# Minibinder variants against a bacterial BolA family transcriptional regulator

Target, a BolA family transcriptional regulator: MSIRVEMEQRLNAAFAPTELEVVDDSNSHIGHAGHDGSGESHFNVRIRSAAFKGKSRVQQHRAVHQALGDIVPRIHALALDIGCV

Starting binder and initial template: RMELFMGFLSDEQIEAFMNAKSKEELLRLIRKILWNNRDDDGMTEEEVKEDSEFLADAFWAAQQQ

Folding the sequences together gives this model.
């Protein structure tokens, strides 16, 4: 199972988002998808969910980091674009 | 080291966090930013402290990775 699909599954389960986009952006580096043999290392995440309503921006990021859990130390770059609907 | 990006932080702020020479310096930089913006987020002083500690932990860990 790819890291992208694992991220999607965990974020869907945690937040039931109305918008979720997980993009492997490793193209901006010398390697491309699959170059390091394990899959992708650079991820942009866009997520929108009513679950973030009433949370500060930092609290929203904390919740997403916790939902991703042990995926975070497995990648090299994470860019989060988090918001309420 | 891990690259960590958050939409409410500028590239210059993230670069400063990743170049901080101690966790204490990092926490000071972050608390200043969150305190200056606390009215936009409706944060109390305690919330600024707690959120600053989370961000300092996250960026310090990213720096060490």
């Amino acid at each position: 199972m790819s890291i992208r699909v694992e991220m999607e599954q965990r974020l869907n389960a945690a937040f039931a988002p109305t918008e979720l986009e997980v993009v492997d952006d490793s193209n901006s580096h010398i390697g491309h998808a699959g170059h390091d043999g394990s899959g992708e290392s650079h991820f942009n995440v866009r997520i929108r969910s009513a679950a973030f309503k009433g949370k500060s921006r930092v609290q929203q990021h904390r919740a997403v980091h916790q939902a991703l859990g042990d995926i975070v130390p497995r990648i090299h770059a994470l860019a989060l674009d988090i918001g309420c609907v | 080291r891990m690259e960590l990006f958050m939409g409410f932080l500028s590239d210059e702020q993230i670069e400063a966090f990743m170049n901080a020479k101690s966790k204490e310096e990092l926490l000071r930089l972050i608390r200043k930013i969150l305190w200056n913006n606390r009215d936009d987020d409706g944060m109390t002083e305690e919330e600024v402290k707690e959120d600053s500690e989370f961000l300092a932990d996250a960026f310090w860990a990213a720096q060490q990775q």

Every structure and binding outcome here is a prediction drawn from a modeled interface, not a measurement.

## 1. Variant M6R + F54D

Change: M6R and F54D. Predicted effect on the binder's hold on the target: far looser. In the template, loop residue M6 lay against target H61, and F54 in helix 3 covered H61, R62 and H65 on a target helix. The variant could not be placed reliably. Putting charges at two nonpolar contacts probably spoiled the packing, though their separate costs were unknown.

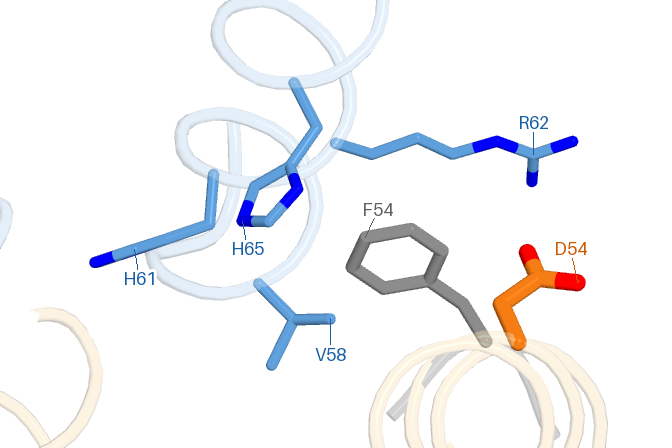
F54D overlaid on the template's pose, with the old side chain gray, the new one orange, and target V58, H61, R62 and H65 blue. Only one of the repeated predictions is pictured each time, with dashes for its possible hydrogen bonds; the discussion ignores those that don't recur across predictions.

## 2. Variant F8Y + F54A

In the model, F8Y with F54A appeared to compromise binding. Binder F8 had reached from a loop to target R57, V58 and H61, but the variant gave no dependable pose for comparison. Tyrosine added a hydroxyl to that ring, while alanine removed the ring at position 54 altogether. Either could have been responsible.

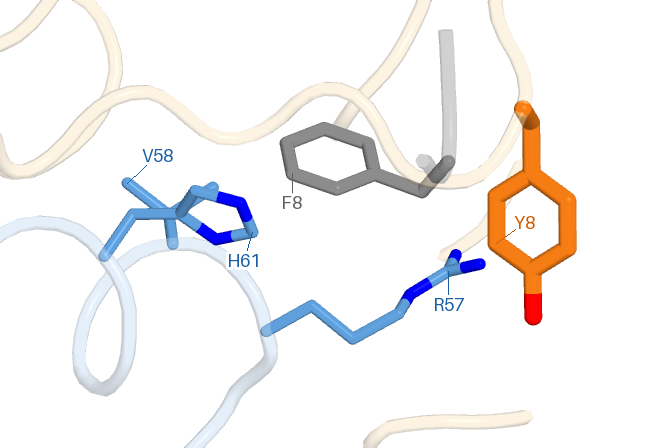
F8Y overlaid on the template's pose, beside target R57, V58 and H61.

## 3. Variant M2I + F54Q

The M2I and F54Q variant versus the template: the variant was predicted to bind more weakly. Binder M2, in the N-terminal loop, had touched target V72, I75 and H76, and the new contacts were uncertain. Isoleucine introduced branching near the backbone, and glutamine replaced an aromatic face with a polar amide. Loss of the ring at position 54 was a plausible cause shared with variants 1 and 2, although none isolated it.

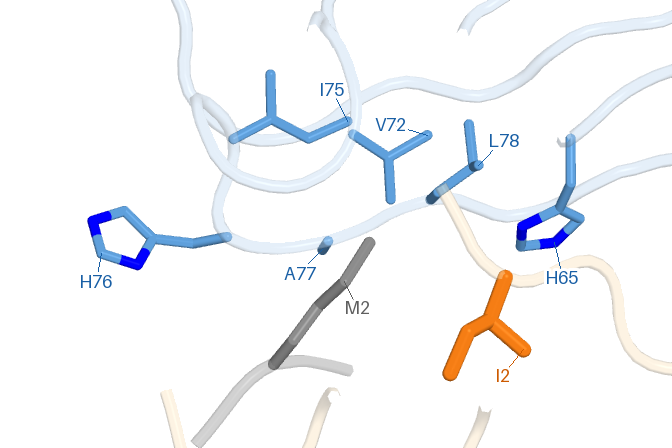
M2I overlaid on the template's pose, near target V72, I75, H76 and A77.

## 4. Variant F54W

With F54W, the binder was predicted to hold the target far more tightly. Tryptophan kept the phenylalanine's contacts with target H61, R62 and H65 and also reached V58. Its larger ring system probably covered this helix face more fully, as histidine rings and the flat end of arginine both pack well against aromatics. F54W was carried forward into the template.

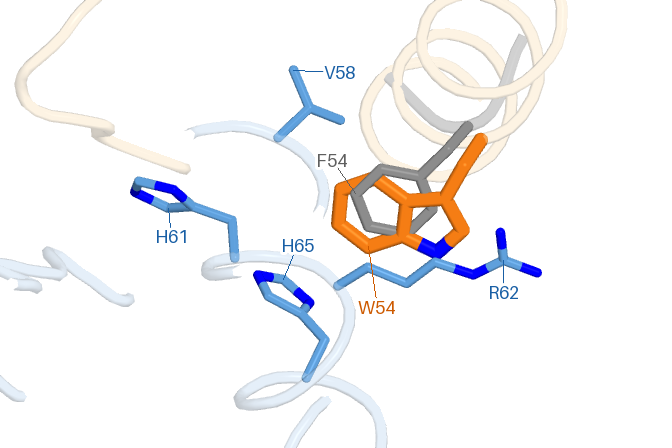
F54W beside target V58, H61, R62 and H65.

## 5. Variant L4Y + Q65E

Variant L4Y with Q65E was predicted to be strongly affinity-lowering. On the binder's strand, L4 had rested against target H65. Tyrosine kept that contact, added a hydrogen bond to it and reached target V72 and L78, while binder M2 lost V72. At the binder's C-terminus, glutamate gave up the hydrogen bonds from Q65 to the backbone of target P73 and I75. A carboxylate cannot donate to backbone carbonyls as an amide can, which may have outweighed the added contacts.

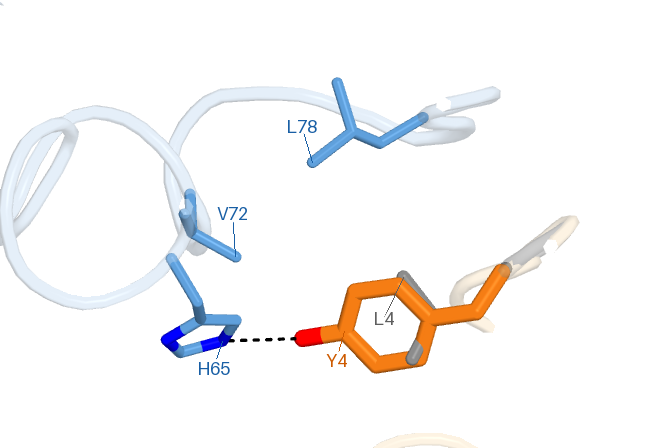
L4Y with target H65, V72 and L78.

## 6. Variant E3K + M6L

Change: E3K and M6L. Modeled effect on the binder's grip: far looser. Binder E3 had paired through its backbone with target H76 and L78 and leaned on A77, while binder M6 met target H61. No trustworthy pose emerged. Reversing the strand residue's charge or placing a shorter, branched side chain in the loop might each have done harm.

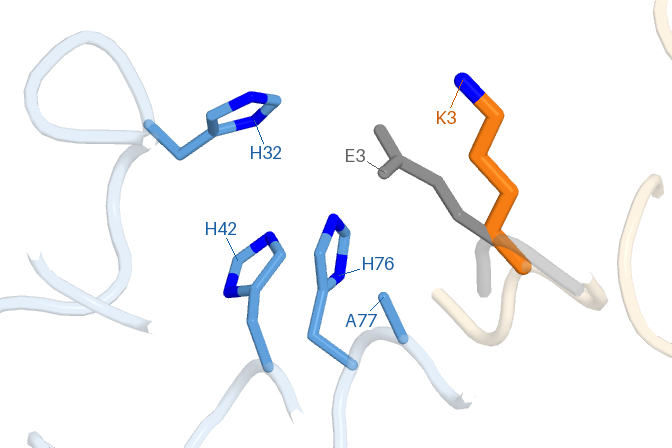
E3K with target H32, H42, H76 and A77.

## 7. Variant F5K + D41T

By prediction, F5K with D41T appeared to boost binding. On the binder's strand, lysine kept the backbone hydrogen bonds to target L78 and L80 and the contact with A79, suggesting that no ring was needed there. In helix 2, threonine gave up the salt bridge from D41 to target R57 and found no lasting partner. These contacts did not explain the gain. Both mutations joined F54W in the template.

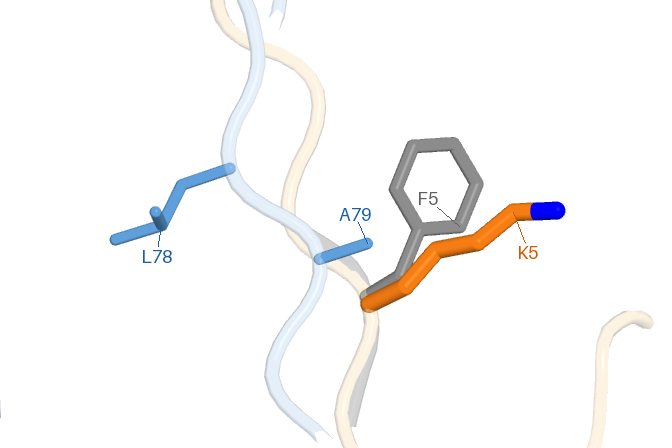
F5K alongside target L78 and A79.

## 8. Variant N37D + L55P

Set against the template, the N37D and L55P variant bound more weakly in the model. Both original residues had only grazed the target. Now binder D37 formed a salt bridge with target R57, and binder P55 sat against target V58. However, binder W54 lost V58, and binder Q65 lost its bond to target I75. Proline lacks a backbone NH and may have distorted helix 3 right beside the tryptophan.

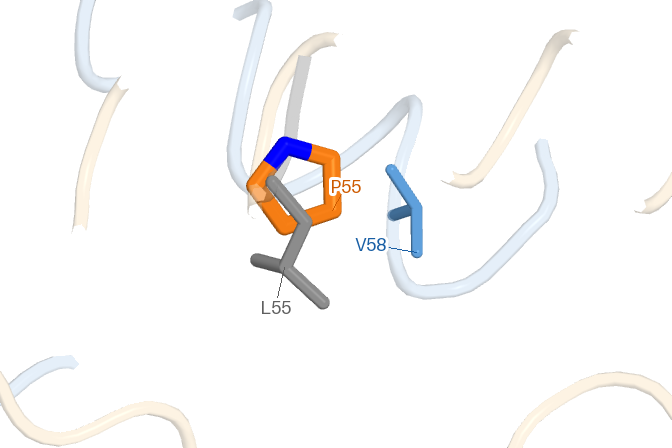
L55P next to target V58.

## 9. Variant M2L + T41L

With M2L and T41L, the binder was expected to bind more tightly. Binder L2 kept target I75 and H76 and exchanged V72 for A77. Binder L41 settled against target R57, where threonine had made no stable contact. Elsewhere, binder L4 gained target L78 and the binder's G7 backbone bonded to R57 and H61, although some contacts with target S56 and V58 disappeared. Better nonpolar packing by either leucine could have accounted for the gain. Both entered the template.

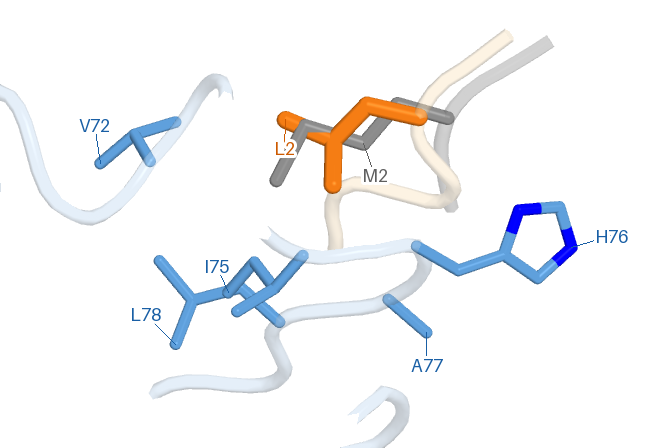
M2L among target V72, I75, H76, A77 and L78.

## 10. Variant E3K + M6L on the updated template

Variant E3K with M6L was computed to be strongly affinity-lowering. Binder E3 still paired with target H76 and L78 in the template, and binder M6 still touched target H61. As in variant 6, the mutated binder had no reliable placement, so the mutations adopted since then had not made this pair tolerable.

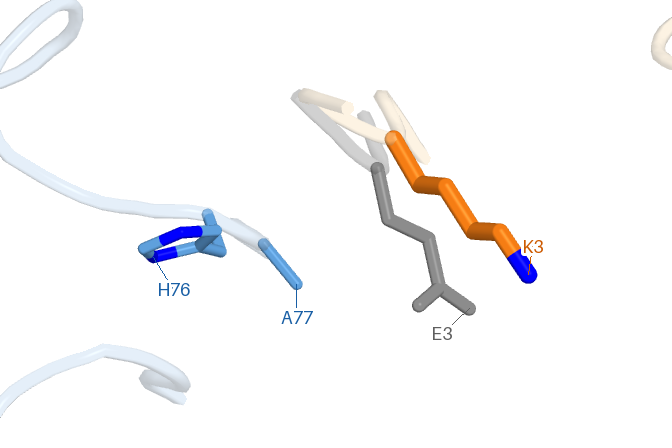
E3K beside target H76 and A77.

## 11. Variant L4M

Change: L4M. Predicted effect on the binder's hold: looser. Leucine had fitted against target H65 and L78, bridging the target's helix and strand, whereas methionine only brushed them. Since both side chains are nonpolar and similar in size, this single mutation suggested that leucine's forked shape mattered.

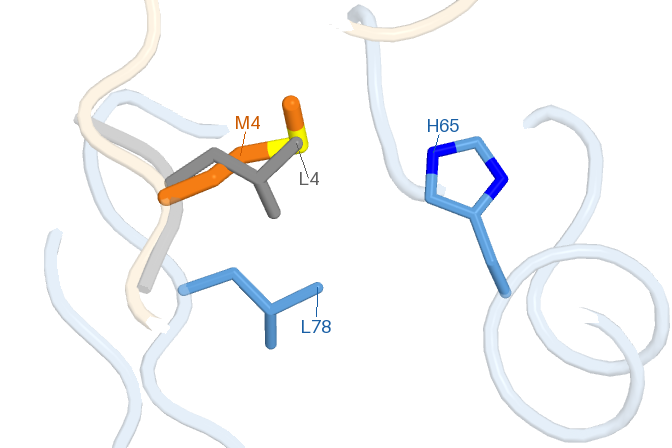
L4M with target H65 and L78.

## 12. Variant E3I + M6H

In the model, E3I with M6H appeared to compromise binding severely. Binder I3 retained the backbone pairing with target H76 and L78, and binder H6 still met target H61. Nearby, binder L4 lost target H65 and binder G7 lost its bond to target R57, while binder E50 gained a salt bridge to target R62. The strand and loop may have shifted unfavorably, but the contacts only partly explained so large a drop.

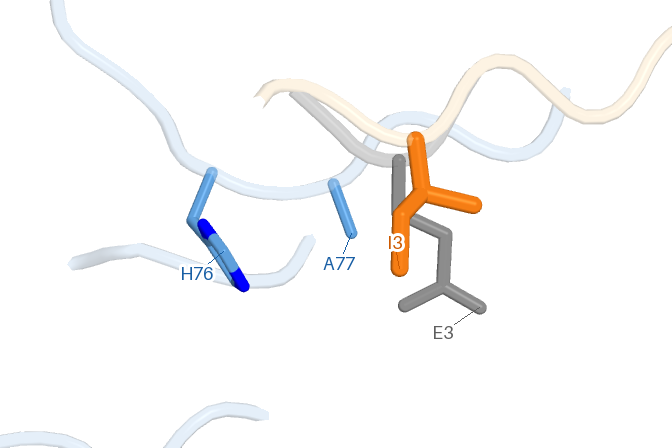
E3I beside target H76 and A77.

## 13. Variant D51K

The D51K variant versus the template: the variant was predicted to bind far more weakly. From helix 3, binder D51 had touched target V58, hydrogen-bonded to Q59 and formed a salt bridge with R62. The variant's pose was unresolved. Lysine presumably broke this polar network and brought a positive charge toward the arginine.

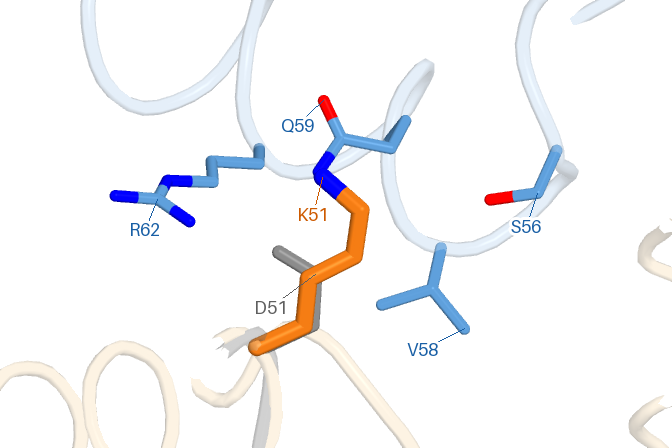
D51K overlaid on the template's pose, with target S56, V58, Q59 and R62.

## 14. Variant L2I + L4H

With L2I and L4H, the binder was predicted to hold the target much more loosely. The two leucines had covered target I75, H76 and A77 from position 2, and H65 and L78 from position 4. The model settled on no convincing arrangement for their replacements. A polar, flat histidine seemed a poor match for a site where even methionine had fallen short, though isoleucine may also have contributed.

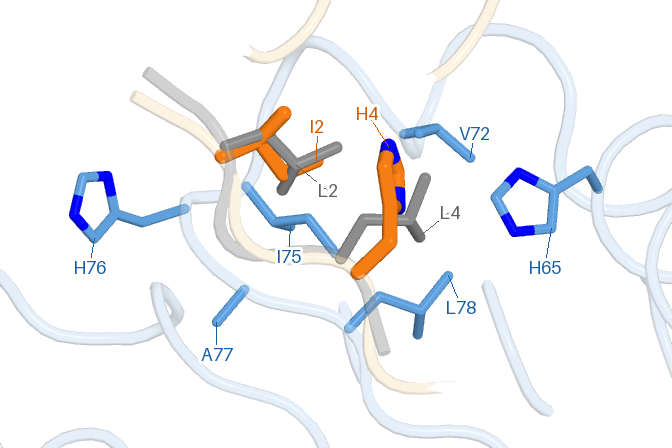
L2I and L4H with target H65, V72, I75, H76, A77 and L78.

## 15. Variant N36E + D39E

Variant N36E with D39E was predicted to be roughly affinity-preserving. Neither position in binder helix 2 engaged the target consistently, before or after mutation. That probably explained why longer side chains and an extra negative charge mattered so little. The template was left unchanged.

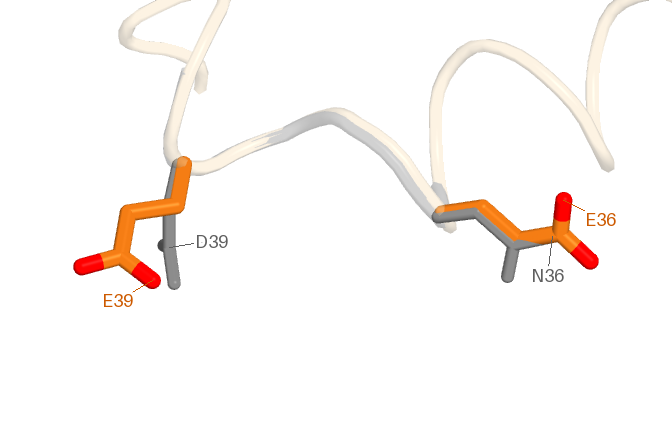
N36E and D39E, with no target residue near enough to be drawn.

## 16. Variant L4I + Q65H

Change: L4I and Q65H. Computed effect on the binder's hold: far looser. Isoleucine only skimmed target H65 and L78, where leucine had packed. The binder's new terminal histidine kept hydrogen bonds to the backbone of target P73 and I75 but lacked glutamine's bond to V72. Binder D51 also lost target Q59. Poorer packing at position 4 echoed variant 11, and the missing hydrogen bonds may have added to the cost.

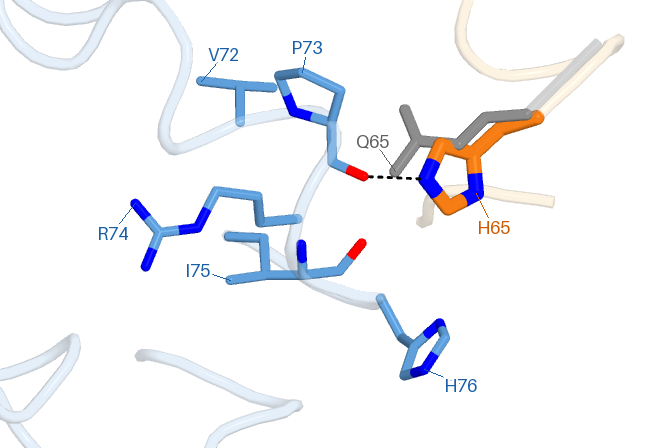
Binder mutation Q65H with target V72, P73, R74, I75 and H76.

## 17. Variant L2K

By prediction, L2K appeared to compromise binding. Lysine traded leucine's packing against target I75, H76 and A77 for contact with V72 and hydrogen bonds to the V72 and I75 backbone. Binder Q65 lost its own bonds to target V72 and P73, and binder L4 lost target L78. Lysine may therefore have competed with Q65 for the same stretch of backbone while giving up nonpolar coverage.

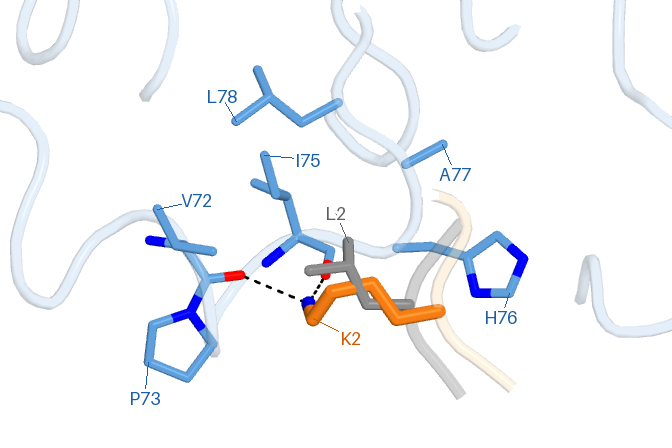
L2K among target V72, P73, I75, H76, A77 and L78.

## 18. Variant L2I + M6L

Compared with the template, the L2I and M6L variant bound far more weakly in the model. Binder L2 had lain against target I75, H76 and A77, and binder M6 against target H61. The variant's contacts could not be assigned with confidence. Both mutations kept nonpolar character, which pointed to side-chain shape or reach at one or both positions.

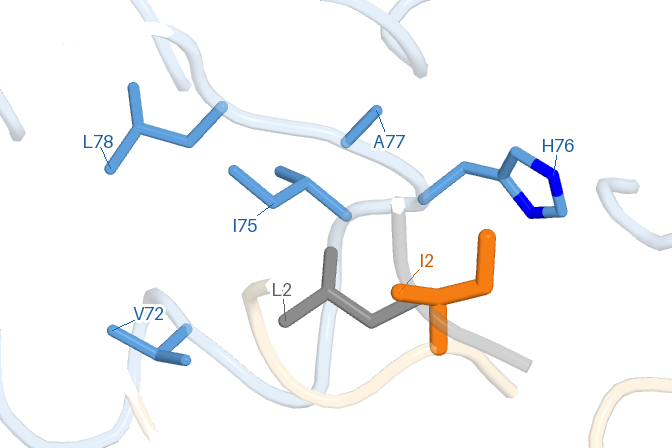
L2I beside target V72, I75, H76, A77 and L78.

## Final design

The best design overall was variant 9, carrying M2L, F5K, D41L (by way of threonine) and F54W. It was predicted to bind far better than the starting binder, with a confidently modeled interface.

Final sequence: RLELKMGFLSDEQIEAFMNAKSKEELLRLIRKILWNNRDDLGMTEEEVKEDSEWLADAFWAAQQQ

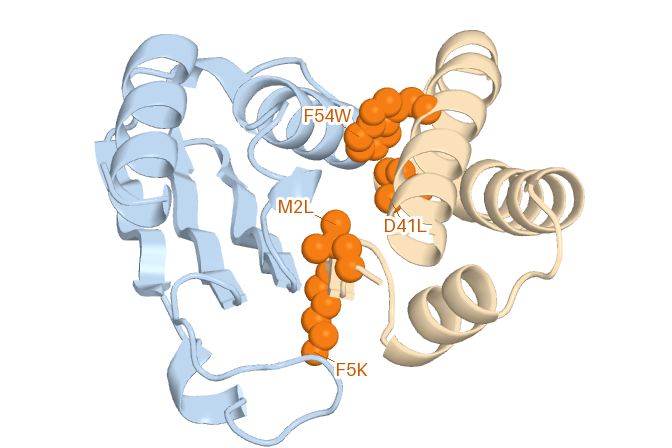
The whole final complex, with the target pale blue, the binder pale orange and side chains that differ from the start as orange spheres.

## What this target wants from a binder

The predictions favored a binder strand paired through the backbone of positions 3 and 5 with target H76, L78 and L80, and they accepted lysine at position 5. Leucine was preferred at binder position 4, against target H65 and L78. The best design also placed leucines at position 2, against target I75 to A77, and position 41, against target R57, although these two arrived together.

Along the target helix, the predictions favored a large aromatic, tryptophan, at binder position 54, facing R62 and H65, and aspartate at position 51, facing Q59 and R62. Binder M6, G7 and F8 gathered around target H61, and the amide of binder Q65 bonded to the backbone of target V72, P73 and I75.

Single mutations argued against lysine at binder positions 2 and 51 and methionine at position 4. With less certainty, paired mutations argued against removing the ring at position 54, isoleucine at 2, proline at 55, and replacing E3, M6 or Q65. New hydrogen bonds or salt bridges did not ensure better predicted binding when existing contacts were lost.